Scientist: What surface does this minibinder cover on its target, 7,8-dihydroneopterin aldolase from Verrucomicrobiaceae?

The target sequence is: MESLHQIEIRRLKVSCHIGVPEEERALPQQLRVTVKLTSATPFEAMGDEISRTLDYAALASAIQDLSSARPRRLIETLAADVADLVLESPVVKSVEVTVEKHILPDTECVAVHLRRGR

The 91-residue starting binder is: MSERRRLQLELVRRYYGSPEERQARERLNQIMRKRGFDLDLEKYSVEQYLAATRMFRRTYAGDPEVRYLADRQLEILEKIDREMRRRERRQ

Backbone model:
């Protein structure tokens, strides 16, 4: 069985104008985005070189920019857009995206989960 | 800074002059922040705050503290909004 080499950006803070009601979109809403990606390059093949791994700081910033770039109604849409962005990197073999939204009463959050491969 | 924005900030200072009103606003901000809304009256228009506060009032109608705090905020924001519109008409 081949080993699985994954990188996770956990619960990244993003700011977005999101929600089905217009009033919900009036102010930006902080959501949390988790990205768990599978690397096509095994960790032991990276030679301890930063240039051989994913630039996860740049990716995190790009996810934040994407999230604020336009209003959205559905967190499913944001999850799909994030997955598309992550898969632009050829080192990414597959990605799992979770988007958490906190407005619903009586729960910690509502979350959507998306898994996509090349 | 726009004339409308300057007027809004002036009215916010006036209508939130008392410690009690500032404390109430801060408490609602704390509650809303836990739900993902980082409120700053210096950043956003009164229209945006009205819309968001109305949505909170409806969404958290089962929470007496949110009902109370949101109702207080709506009263103040509606006064600010009315006065801004009145001053804009005077030109």
């Amino acid at each position: 069985m081949e080993s699985l080499h994954q990188i996770e950006i956990r619960r990244l803070k993003v700011s977005c104008h999101i929600g089905v009601p217009e009033e919900e979109r009036a102010l930006p809403q902080q959501l949390r985005v988790t990205v768990k990606l599978t690397s096509a390059t095994p960790f032991e093949a990276m030679g301890d070189e930063i240039s051989r791994t994913l630039d996860y700081a740049a990716l995190a910033s790009a996810i934040q920019d994407l999230s604020s770039a336009r209003p959205r109604r559905l967190i499913e849409t944001l999850a799909a857009d994030v997955a598309d962005l992550v898969l632009e990197s050829p080192v990414v073999k597959s990605v799992e995206v979770t988007v958490e939204k906190h407005i619903l009463p009586d729960t910690e959050c509502v979350a959507v989960h998306l898994r996509r491969g090349r | 800074m726009s004339e409308r924005r300057r007027l809004q900030l002036e009215l916010v200072r006036r209508y939130y002059g008392s410690p009690e009103e500032r404390q109430a606003r801060e408490r609602l901000n704390q509650i809303m922040r836990k739900r993902g809304f980082d409120l700053d009256l210096e950043k956003y228009s009164v229209e945006q705050y009205l819309a968001a506060t109305r949505m909170f009032r409806r969404t958290y109608a089962g929470d007496p503290e949110v009902r109370y705090l949101a109702d207080r905020q709506l009263e103040i924001l509606e006064k600010i909004d009315r006065e801004m519109r009145r001053r804009e008409r005077r030109q």

Colleague: It covers a short helix, the loop and strand that follow it, and a neighbouring loop from late in the target's chain. The binder meets them with its second and third helices and the loop between. All structures and binding effects here come from computation, not from measurement.

Scientist: Call the best design so far the baseline, and compare each trial with it. If the binder replacement Tyr49His is made, does predicted binding suffer?

Colleague: No, it improves. Tyr49, in the third helix, has no lasting contact with the target, whereas histidine just grazes target Leu27. So light a touch hardly explains the gain. His49 joins the baseline.

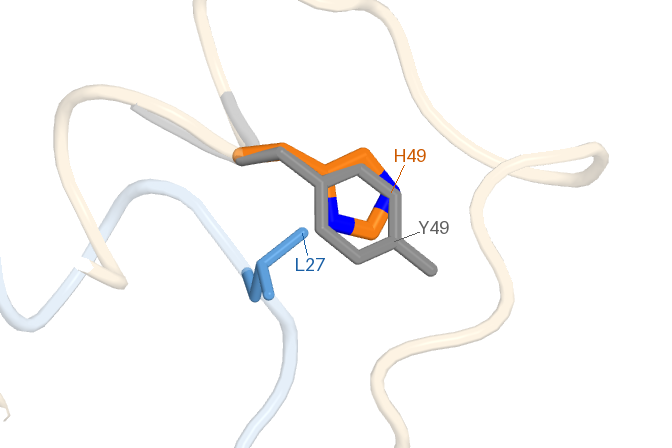
Tyr49His is shown near target Leu27, with the old side chain gray, the new one orange and the target in blue. These views use one predicted model apiece and draw its polar contacts as dashes; some don't hold up in repeat predictions, and the text doesn't count them.

Scientist: For Gly36Gln, which way does predicted binding move?

Colleague: Sharply downward. This binder loop glycine forms a backbone-to-backbone hydrogen bond with target Gln30. Glutamine keeps the bond and adds packing against target Gln30 and His102. Other contacts appear too, though binder Tyr60 stops packing against target Ile103. Perhaps the loop needs a backbone shape that glycine adopts easily. Gly36 stays.

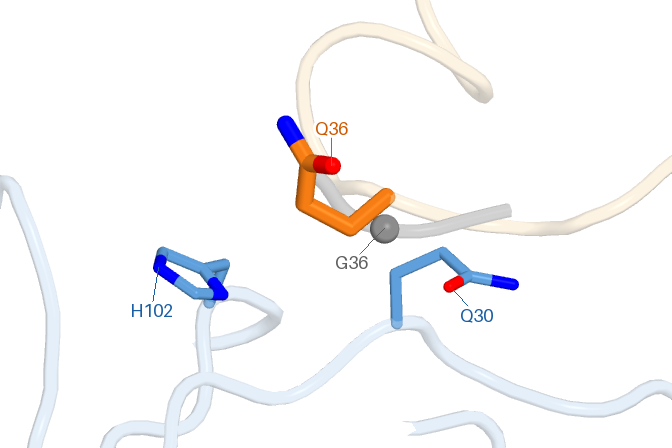
Gly36Gln is shown with target Gln30 and His102.

Scientist: In which direction does Arg35Met push modelled binding?

Colleague: Downward. From the second helix, Arg35 hydrogen-bonds to the backbone of target His102, Leu104 and Thr107. Methionine's side chain cannot donate such bonds and only brushes target Gln29, His102 and Ile103. That loss probably outweighs the contacts gained by binder Asp38 and His49, so the arginine remains.

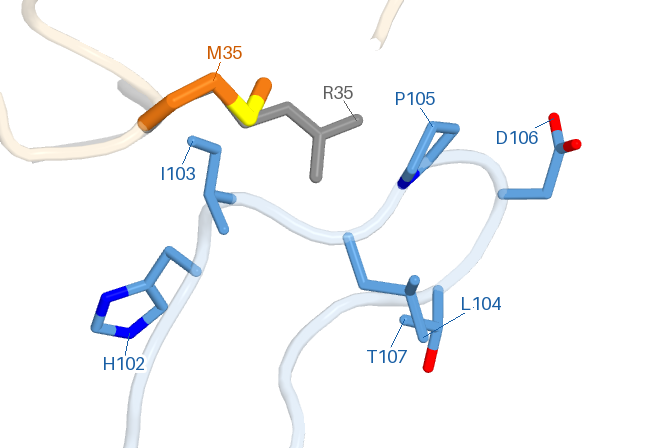
Arg35Met is shown beside the target stretch from His102 to Thr107.

Scientist: In the model, does Leu39Tyr tighten or loosen the complex?

Colleague: Neither; it is about the same. Leu39, in the binder's loop, only skims target Leu27, and tyrosine finds no steady contact. There seems little to lose here, and the baseline keeps leucine.

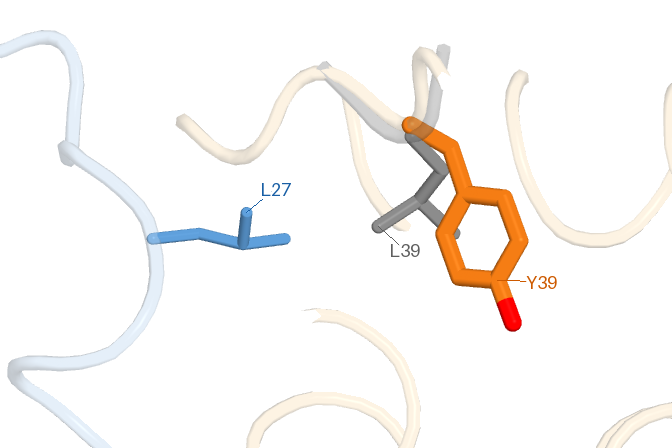
Leu39Tyr is shown near target Leu27.

Scientist: If Gly36Tyr is made, is binding expected to suffer?

Colleague: Yes, severely. Like glutamine, tyrosine preserves the backbone bond to target Gln30 and rests against target Gln30 and His102. Very different side chains thus carry a similar penalty, which suggests that giving up glycine costs more than the added packing returns. The baseline is unchanged.

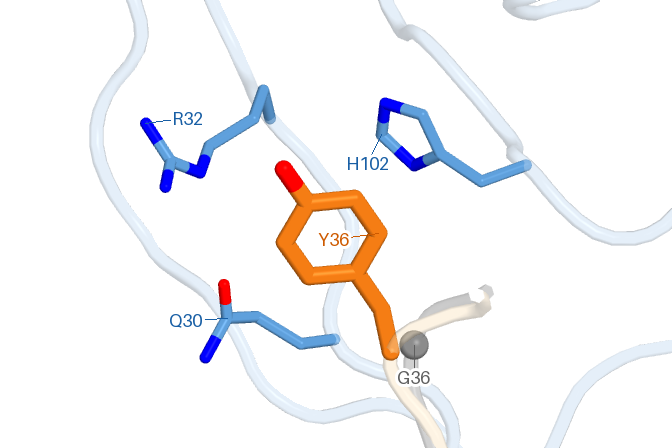
Gly36Tyr is shown with target Gln30, Arg32 and His102.

Scientist: For Thr59Met, what is the direction of any predicted change?

Colleague: There is no clear change. Thr59, in the third helix, lies against target Pro105, while methionine reaches target Ile103 and Leu104 instead. Binder Gln48 and Tyr60 lose some packing, so the gains and losses may cancel. Thr59 stays.

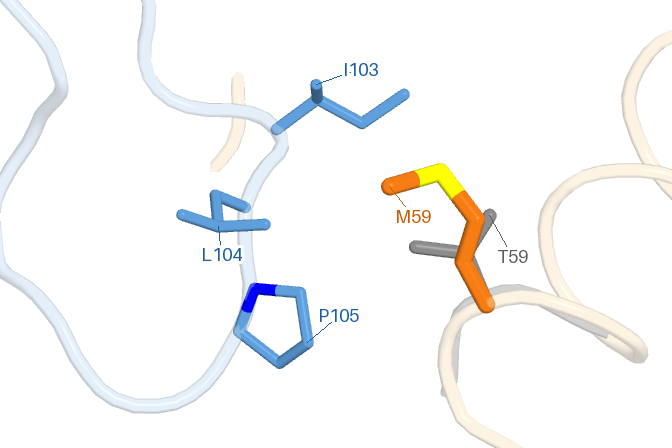
Thr59Met is shown with target Ile103, Leu104 and Pro105.

Scientist: Where does Ala51Tyr push computed binding?

Colleague: Downward. Both side chains meet target Glu23 from the third helix. With tyrosine, binder Gln48 loses its hydrogen bond and packing with target Ala26, and target Leu27 trades binder Tyr44 for binder Phe37. The ring may disturb how its neighbours sit. The baseline keeps alanine.

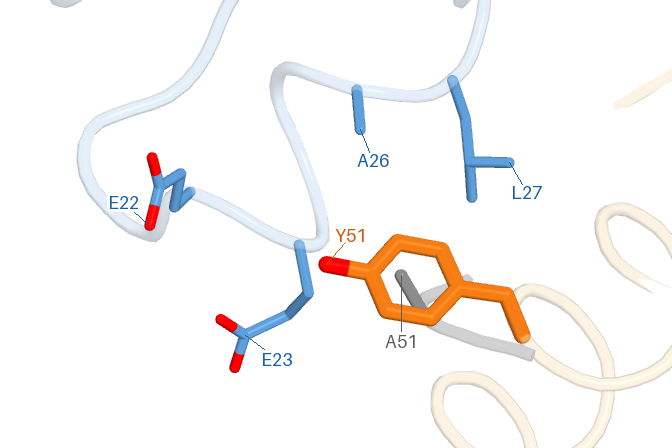
Ala51Tyr is shown with target Glu22, Glu23, Ala26 and Leu27.

Scientist: Does Ala51Asn tighten or loosen the modelled complex?

Colleague: It loosens it greatly. Asparagine touches target Glu23 just as alanine does, so the contacts do not explain the drop. Asparagine's poor fit to helices is one possible cause. Ala51 stays.

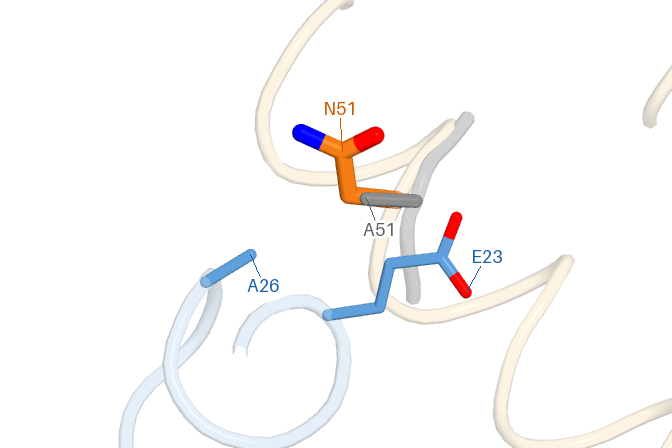
Ala51Asn is shown with target Glu23 and Ala26.

Scientist: With Phe37His, does predicted binding suffer?

Colleague: Yes, by a large margin. In the binder's loop, either ring lies against target Gln29 and Ile103, but histidine is more polar and probably a poorer partner for isoleucine. Binder Gln48 also lets go of target Ala26, and binder Ala51 of target Glu23. Phe37 remains.

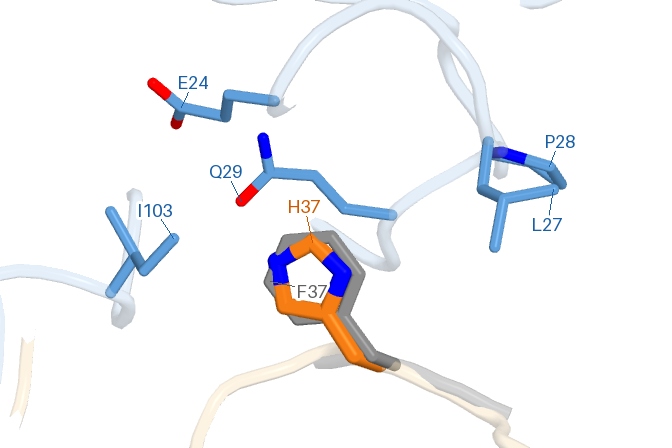
Phe37His is shown with target Glu24, Leu27, Pro28, Gln29 and Ile103.

Scientist: For Ala51Phe, which way does modelled binding go?

Colleague: Downward. Phenylalanine extends the contact from target Glu23 to Ala26 and Leu27. Yet, as with tyrosine, binder Gln48 loses its hold on target Ala26, and binder Phe37 replaces Tyr44 against target Leu27. The repetition suggests that a ring here displaces useful contacts. Alanine stays.

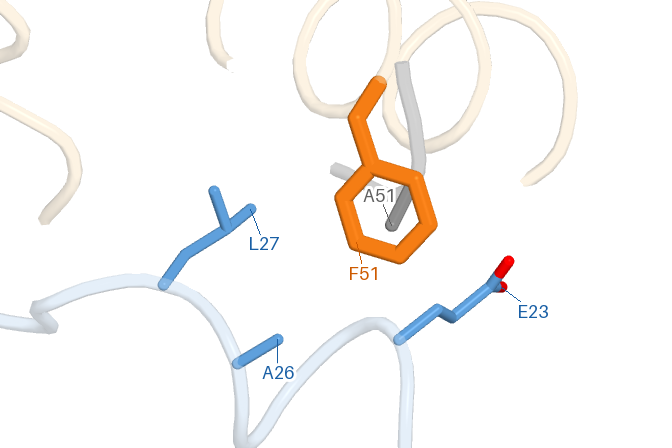
Ala51Phe is shown with target Glu23, Ala26 and Leu27.

Scientist: In which direction does Met55Phe push predicted binding?

Colleague: Upward. Met55, in the third helix, sits against target Glu23, Glu24 and Ile103. Phenylalanine keeps those partners and also reaches target Pro21, so the rigid ring plausibly fills this space better. Binder Arg35 and Phe37 gain packing and binder Asp38 gains a backbone bond to target Pro28, although binder Tyr60 loses its packing against target Ile103. Phe55 joins His49 in the baseline.

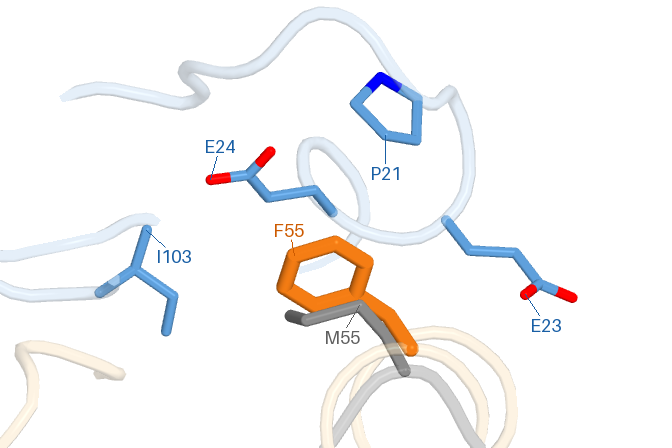
Met55Phe is shown with target Pro21, Glu23, Glu24 and Ile103.

Scientist: In the model, does Phe37Trp tighten or loosen the complex?

Colleague: It loosens it. Phe37 now contacts target Leu27, Gln29 and Ile103, and tryptophan adds target Glu24. No lost contact accounts for the decline, though the larger ring may fit awkwardly. The baseline keeps phenylalanine.

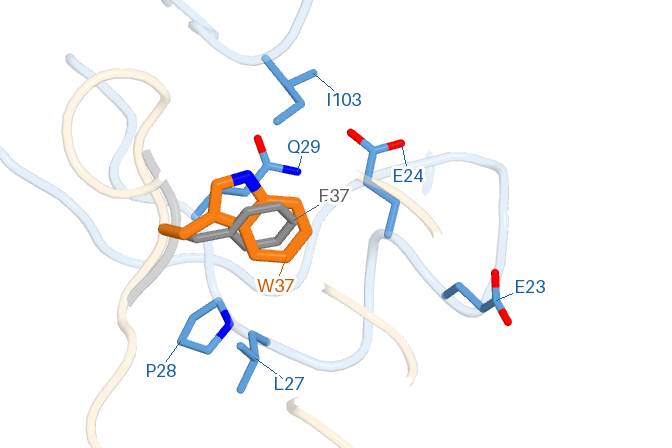
Phe37Trp is shown with target residues including Glu24, Leu27, Gln29 and Ile103.

Scientist: If Asp38Glu is made, does computed binding suffer?

Colleague: No, it improves. Asp38, in the binder's loop, holds target Pro28 through packing and a backbone hydrogen bond. Glutamate retains both, hydrogen-bonds to target Ser15 and leans on target Gln30, while binder Phe37 picks up target Glu24. The charge is the same, so the extra reach is the likely benefit. Glu38 enters the baseline.

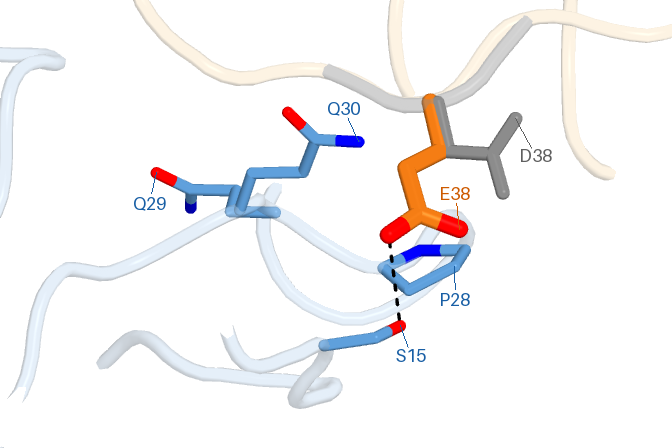
Asp38Glu is shown with target Ser15, Pro28, Gln29 and Gln30.

Scientist: For Phe37Ile, what is the direction of any change in predicted binding?

Colleague: It holds about level. Isoleucine keeps target Leu27 and Ile103 but gives up Glu24 and Gln29. Binder Glu38 shifts its packing from target Gln30 to Gln29, and binder Leu39 settles against target Leu27. A smaller nonpolar side chain apparently suffices, but Phe37 stays.

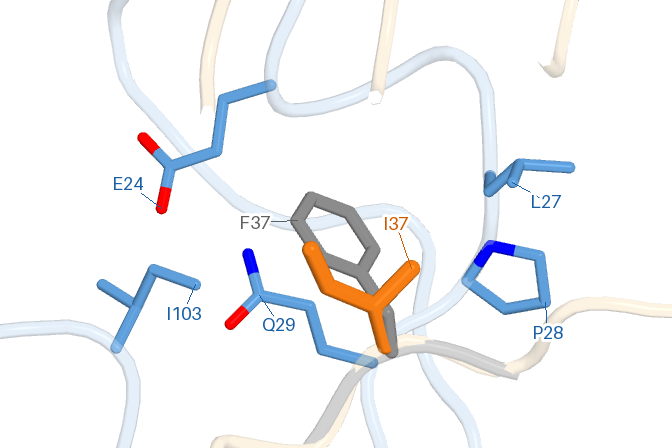
Phe37Ile is shown with target Glu24, Leu27, Pro28, Gln29 and Ile103.

Scientist: Which way does Ala51Arg push modelled binding?

Colleague: Nowhere much. Arginine keeps alanine's contact with target Glu23, touches target Ala26 and forms a salt bridge with target Glu22, without a net gain. Size alone therefore seems not to be the obstacle here, although the baseline has changed since the other trials at this position. Arginine is flexible and suits helices, which may let it fit without dislodging binder Gln48. Ala51 is retained.

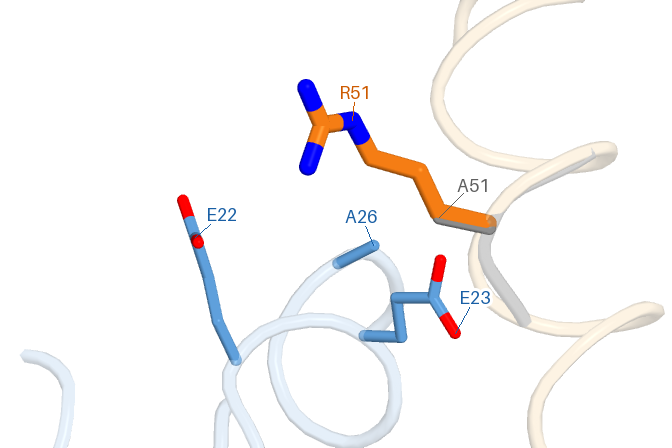
Ala51Arg is shown with target Glu22, Glu23 and Ala26.

Scientist: Does Phe37Leu tighten or loosen the computed complex?

Colleague: Neither, to any clear degree. Of phenylalanine's partners, leucine keeps only target Ile103, while binder Glu38 and Leu39 adjust as they do with isoleucine. This suggests that nonpolar contact with target Ile103 is the position's main job. The baseline is unchanged.

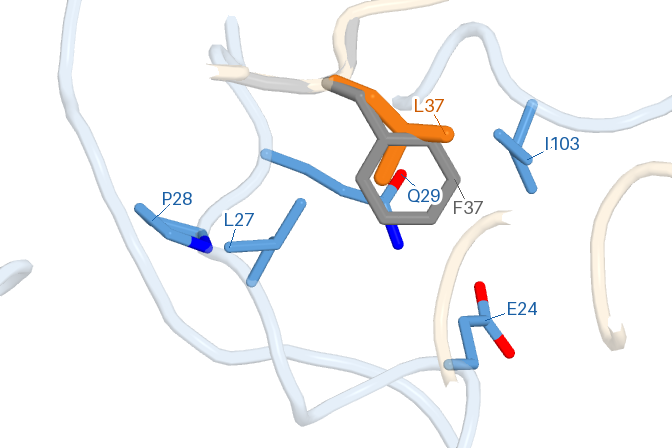
Phe37Leu is shown with target Glu24, Leu27, Pro28, Gln29 and Ile103.

Scientist: If Leu39Val is made, is binding expected to suffer?

Colleague: No, it holds roughly steady. Valine, like leucine, only brushes target Leu27, consistent with a loop position at the margin of the interface. Leu39 stays.

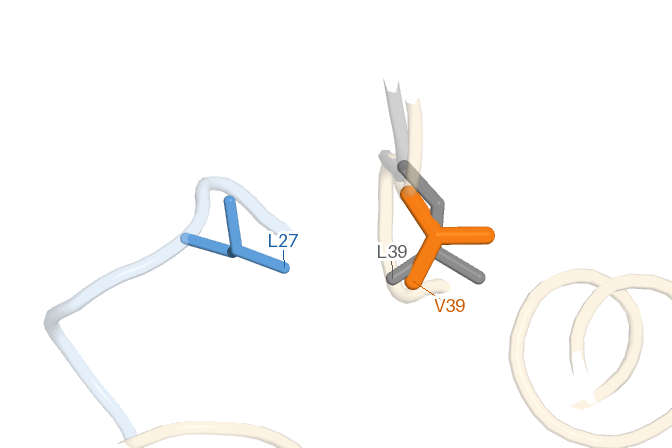
Leu39Val is shown near target Leu27.

Scientist: Which design comes out best overall?

Colleague: Tyr49His/Met55Phe/Asp38Glu, which is predicted to bind far better than the starting design, with a confidently modelled interface.

Its sequence is: MSERRRLQLELVRRYYGSPEERQARERLNQIMRKRGFELDLEKYSVEQHLAATRFFRRTYAGDPEVRYLADRQLEILEKIDREMRRRERRQ

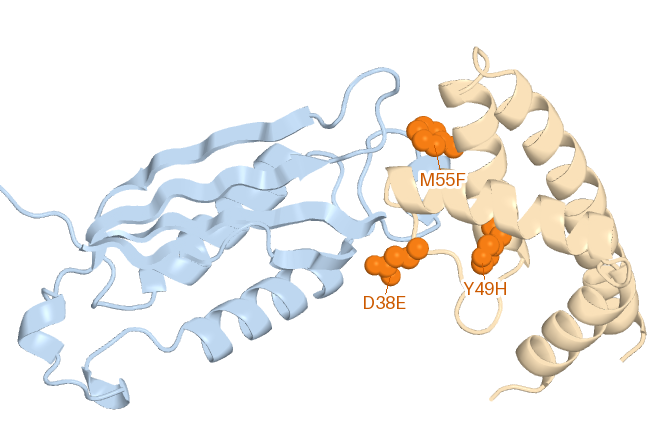
The whole final complex is shown with the target pale blue, the binder pale orange and the Tyr49His/Met55Phe/Asp38Glu side chains as orange spheres.

Scientist: So what does this target want from a binder?

Colleague: The predictions favor hydrogen bonds to its backbone, combined with well-fitted packing around target Leu27 and Ile103. On the binder, that means arginine at 35 to engage the loop around target His102, glycine at 36 against target Gln30, and a medium-sized nonpolar residue at 37, whether phenylalanine, isoleucine or leucine. They prefer glutamate at 38, reaching target Ser15, phenylalanine at 55, reaching target Pro21, and histidine over tyrosine at 49, for less clear reasons.

Binder Gln48 and Tyr60 also bond to the target's backbone, binder Tyr44 covers target Leu27 and Pro28, and binder Arg58 pairs with target Glu23, though no trial replaces them. Binder positions 39 and 59 tolerate the replacements tried, and 51 accepts alanine or arginine.

The predictions disfavor methionine at 35, glutamine or tyrosine at 36, histidine or tryptophan at 37, and asparagine, phenylalanine or tyrosine at 51. Several of those add contacts, so extra contact seems worthwhile only when the binder's backbone and neighbouring side chains can accommodate it.